# Antibody Fv designs against 3-hydroxyacyl-[acyl-carrier-protein] dehydratase

The target is 3-hydroxyacyl-[acyl-carrier-protein] dehydratase from Flavobacteriaceae.

Target sequence: MLTDFYQTERYQLHEGVLNATVKLNPQHDIFKGHFPNNPVMPGVCMLQIFKELSEQGLNKKLFIKECSNVKFMALINPETHSVLDIVIGISETEEGFKIKASATFDTITALKVSALLREQL

Starting Fv, with heavy chain (HC) and light chain (LC) each numbered sequentially: VH: QVQLVQSGAEVKKPGASVKVSCKAFGYTFILYVIHWVRQAPGQGLEWVGWIIPVLDLKRYAQKFQGRVTMTRDTSISTAYMELSRLRSDDTAVYYCARAVISGEFNIMDYWGQGTMVTVSS VL: DIQMTQSPSSVSASVGDRVTIACQASQSIDDDLNWYQQRPGKAPQLLIYKASSLHSGVPSRFSGSGSGTDFTLTINSLQPEDFATYYCQQNDDTRPTFGGGTKLEIK

All structures and changes in binding described here are computed predictions, not measurements.

## The HC CDR3 and CDR2 loops

The first design carries HC I101F. In the starting Fv, the initial reference, HC Ile101 rests against target His34 and Pro42, and its backbone hydrogen-bonds to His34. Incorporating I101F is predicted to boost affinity, and this design becomes the reference. HC Phe101 keeps the hydrogen bond and lies along target Pro42, Gly43 and Val44. The broad ring probably covers the surface around the glycine better than a branched side chain does.

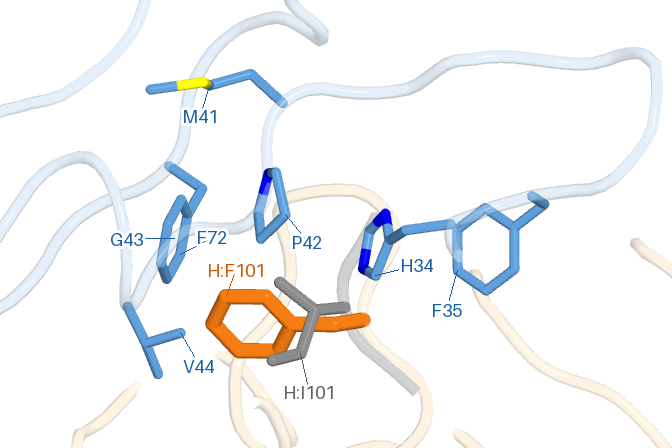
HC I101F, with the old side chain in gray, the new one in orange and target residues, including His34, Pro42, Gly43 and Val44, in blue. Throughout, dashed lines are the polar contacts of just the one model drawn; the text goes by what most predictions agree on, which may be fewer bonds.

HC G103S adds a side chain where glycine only grazes target Phe72 and Leu75. In the model, the variant looks like a worse binder than the reference. The serine meets Phe72 and HC Leu31 reaches target His34, but LC Asp92 loses its salt bridge to target Lys71. Even a small side chain here may shift how the Fv sits.

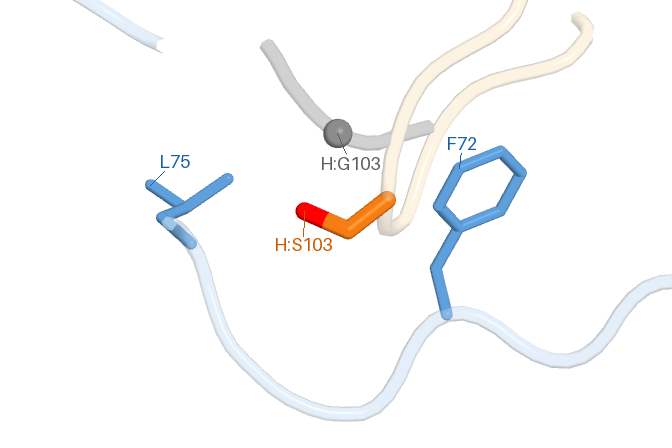
HC G103S beside target Phe72 and Leu75.

HC R59L replaces an arginine that hydrogen-bonds to the backbone of target Ser68. Given this mutation, the design is expected to fall short of the reference in binding. Leucine finds no lasting contact, while HC Leu31 parts from target Ile30 and HC Val100 from target Phe35. This target strand seems to need a long hydrogen-bond donor, a role leucine cannot fill.

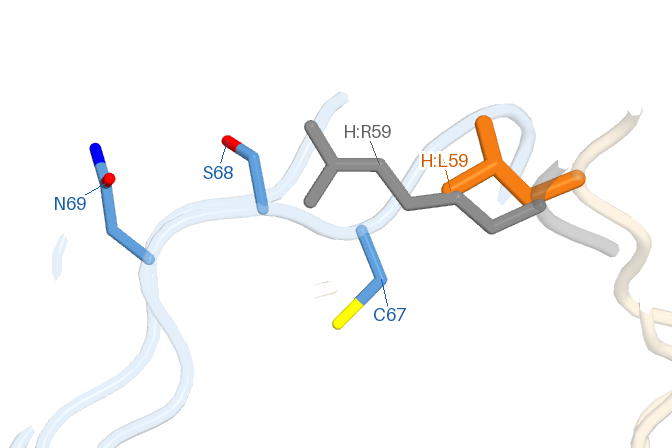
HC R59L with target Cys67, Ser68 and Asn69.

HC S102F puts a ring in place of a serine lying against target Phe35. The predicted effect on binding is strongly detrimental. The complex cannot be modelled reliably, so there are no contacts to explain the result, though crowding is one possibility.

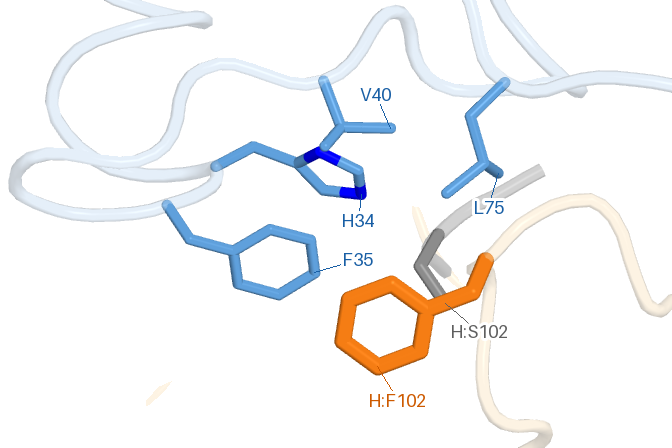
HC S102F with target His34, Phe35, Val40 and Leu75.

HC I52L moves the branch point of a side chain that touches target Val44. Predicted binding goes sharply downward. The Fv has no trustworthy placement on the target, so a need for isoleucine's particular shape is only a guess.

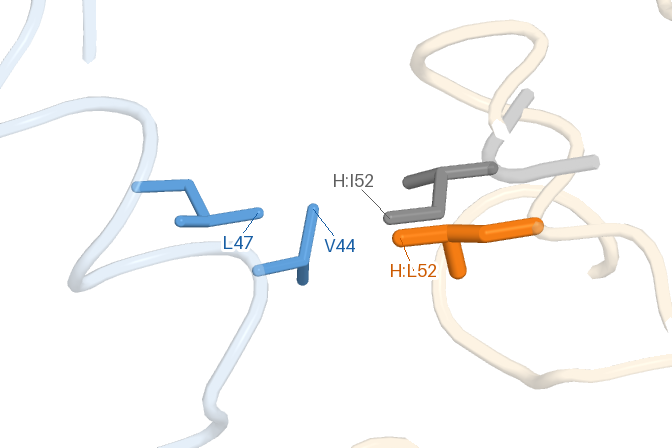
HC I52L near target Val44 and Leu47.

HC A99Q lengthens a residue at the base of CDR3 that makes no regular contact with the target. It leaves the Fv a much stronger predicted binder, and HC A99Q/I101F becomes the reference. The glutamine also stays off the target, but HC Ser102 gains a hydrogen bond to the backbone of target Met41, and LC Thr94 meets target Ser68. The benefit is probably indirect, through the shape of the loop.

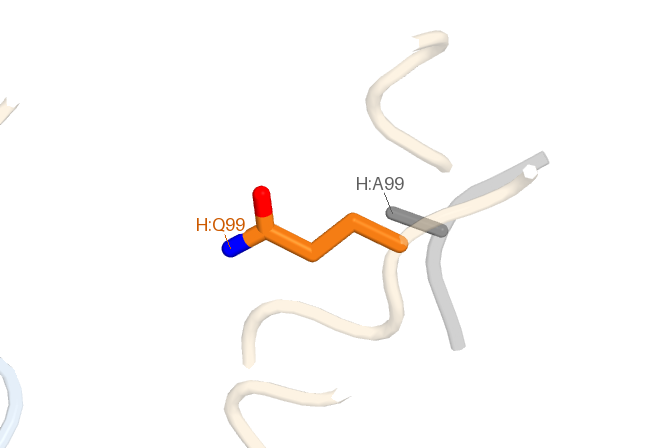
HC A99Q, with no target residue close enough to be drawn.

HC G103A adds a methyl group to the glycine, which now brushes target Phe72, Ala74 and Leu75. Incorporating it is predicted to reduce affinity. Alanine sits more firmly against these residues, yet the bond from HC Ser102 to target Met41 disappears, as does the contact of LC Thr94 with target Ser68. As with serine, local packing comes at a cost elsewhere, suggesting that the loop needs glycine's small size or backbone freedom.

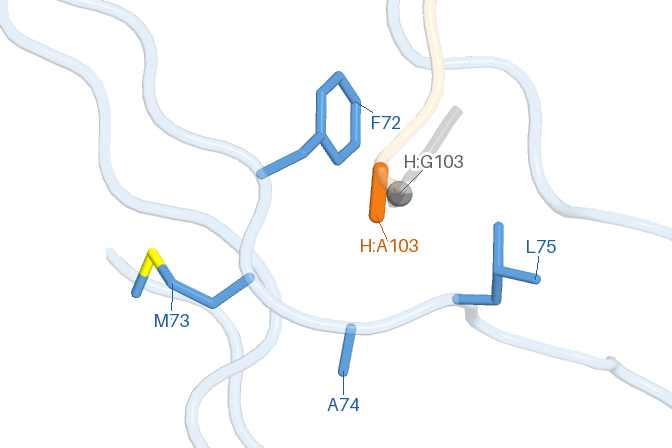
HC G103A with target Phe72, Met73, Ala74 and Leu75.

HC V54L extends a side chain that contacts target Met1 and Val44. The modelled variant looks like a better binder than the reference, and the mutation is carried forward. Leucine keeps Val44 and trades Met1 for Cys45, while HC Leu31 picks up target Pro42. The extra reach likely fits this nonpolar part of the target helix more closely.

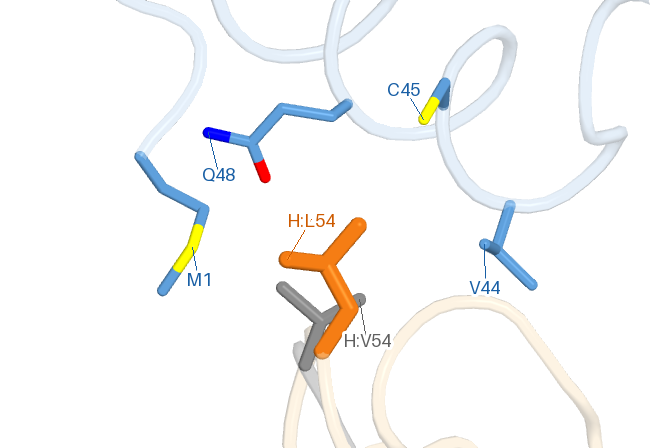
HC V54L with target Met1, Val44, Cys45 and Gln48.

## The CDR1 loops of both chains

LC D32T removes an aspartate that forms a salt bridge with target Lys71. The design is expected to roughly equal the reference in binding, and the mutation is not kept. Threonine has no stable target partner, and LC Thr94 loses target Ser68. This bridge appears dispensable, perhaps because LC Asp92 can pair with the same lysine.

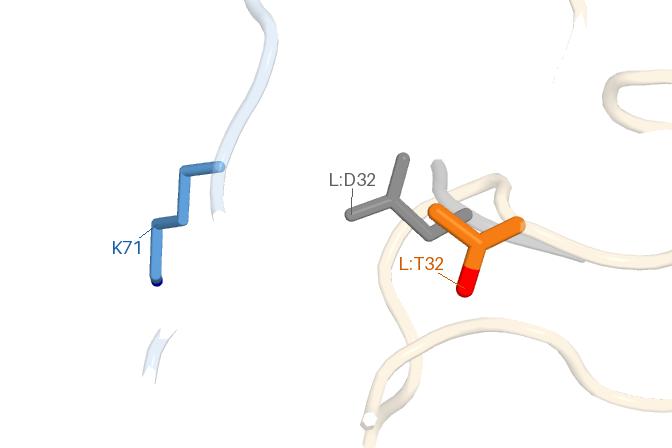
LC D32T beside target Lys71.

HC I30D introduces a charge where isoleucine lightly touches target Met1 and Val44. The computed effect on binding is about neutral, so the reference stands. Aspartate lies against Met1, and LC Thr94 again loses target Ser68. The position is probably exposed enough for a charge to remain hydrated.

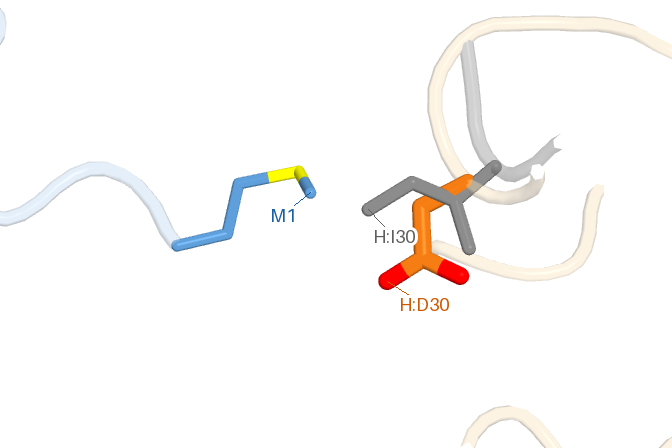
HC I30D beside target Met1.

## The tip and flanks of HC CDR3

HC S102F is now made on HC V54L/A99Q/I101F, where the serine hydrogen-bonds to the backbone of target Met41. The predicted direction for binding is downward. The ring contacts target His34, Phe35, Val40 and Leu75, but the hydrogen bond is gone. Phenylalanine fares worse in both backgrounds, which suggests that a small polar residue is worth more here than added nonpolar surface.

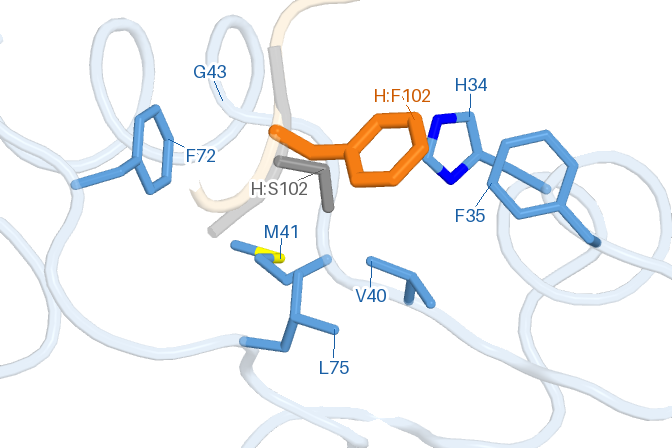
HC S102F among target residues including His34, Phe35, Val40, Met41 and Leu75.

HC E104V replaces a glutamate that skims target Phe72 and Leu75. It leaves the Fv about as good a binder in the prediction, and is not retained. Valine makes only glancing contact with those residues and target Met73. Neither side chain seems engaged enough for its chemistry to matter much.

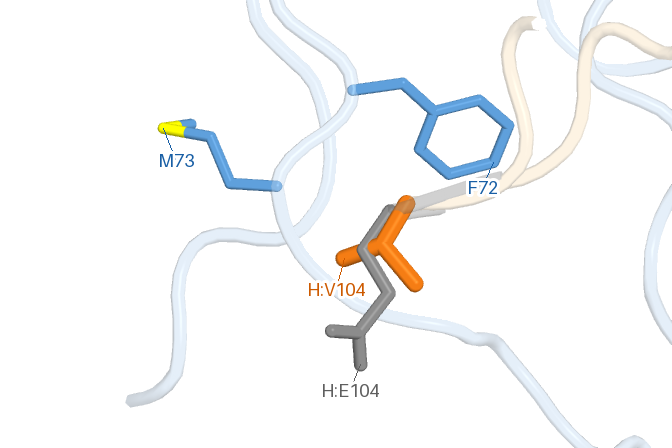
HC E104V near target Phe72 and Met73.

HC I107F enlarges a residue that has no persistent target contact. Incorporating it is expected to boost affinity, and the design becomes the reference. The ring does not engage the target either. However, HC Val100 regains target Phe35, LC Thr94 moves from target Ser68 to Cys67, and HC Leu31 gives up target Pro42. These mixed changes do not clearly explain the gain, which may come from better support for CDR3.

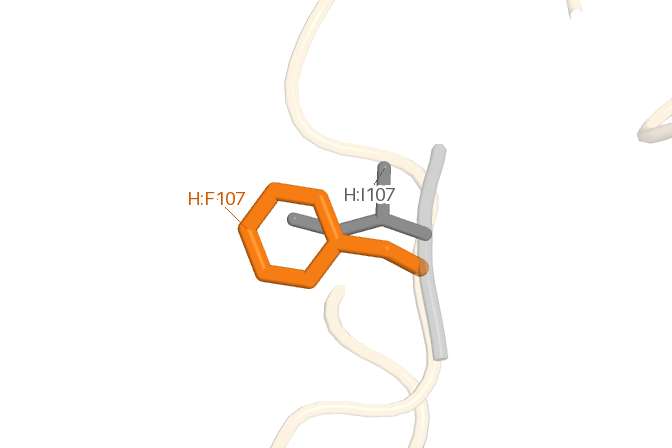
HC I107F, with no target residue near enough to show.

HC V100P places proline where valine leans on target Phe35. The variant is expected to bind less well than the reference. Proline keeps that contact and HC Phe101 gains target Val44 and Leu47, but LC Thr94 loses target Cys67. The contacts alone do not account for the decline; proline's restricted backbone may strain the loop.

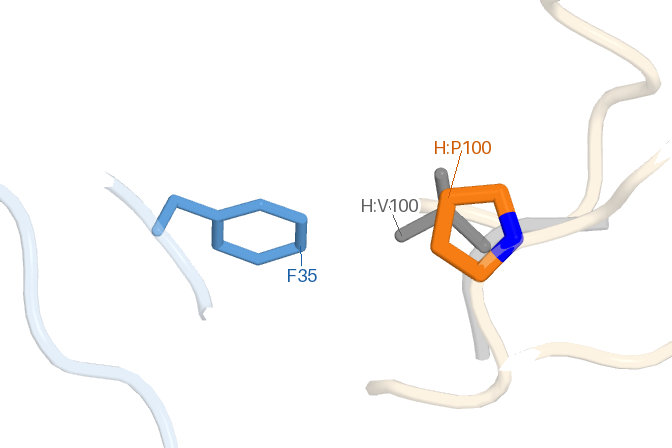
HC V100P beside target Phe35.

## The whole interface

The best design is HC V54L/A99Q/I101F/I107F with an unchanged LC. It is predicted to bind far better than the starting Fv, and its interface is modelled with confidence.

Its sequence: VH: QVQLVQSGAEVKKPGASVKVSCKAFGYTFILYVIHWVRQAPGQGLEWVGWIIPLLDLKRYAQKFQGRVTMTRDTSISTAYMELSRLRSDDTAVYYCARQVFSGEFNFMDYWGQGTMVTVSS VL: DIQMTQSPSSVSASVGDRVTIACQASQSIDDDLNWYQQRPGKAPQLLIYKASSLHSGVPSRFSGSGSGTDFTLTINSLQPEDFATYYCQQNDDTRPTFGGGTKLEIK

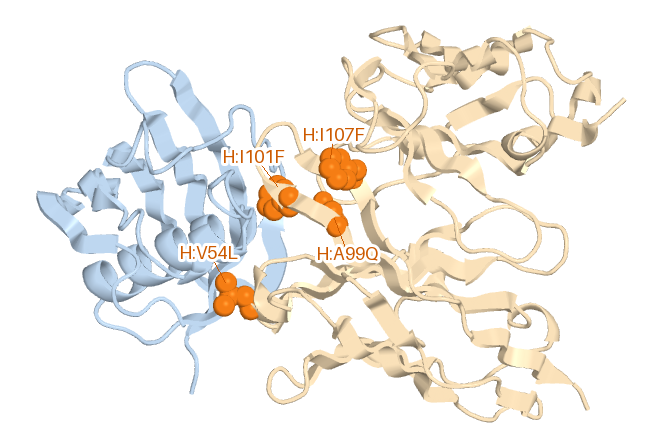
The whole complex, with the target in pale blue, the Fv in pale orange and the side chains of HC V54L/A99Q/I101F/I107F as orange spheres.

The predictions favor well-fitted nonpolar side chains around the target helix that begins at Gly43. HC Ile52 and Leu54 cover target Val44, and Leu54 also reaches Cys45. An aromatic ring suits HC 101, which in this complex touches target Gly43, Val70 and Phe72 and makes its backbone hydrogen bond with Gly43. HC Leu55 and Leu57 extend the contact to the target strand at Ile64, while HC Leu31 and Tyr32 meet target His34, though these positions were not varied.

Polar groups are favored where the target offers its backbone: HC Arg59 at target Cys67 and HC Ser102 at target Met41. On the LC, Asp93 bonds to the backbone of target Asn69 and Val70, and Asp92 pairs with target Lys71. Behind the interface, HC Gln99 and Phe107 are preferred, probably as loop supports.

The substitutions tried at HC 30, HC 104 and LC 32 make little predicted difference. The predictions argue against adding a side chain at HC Gly103, a bulky ring at HC 102, proline at HC 100, and leucine at HC 52 or HC 59.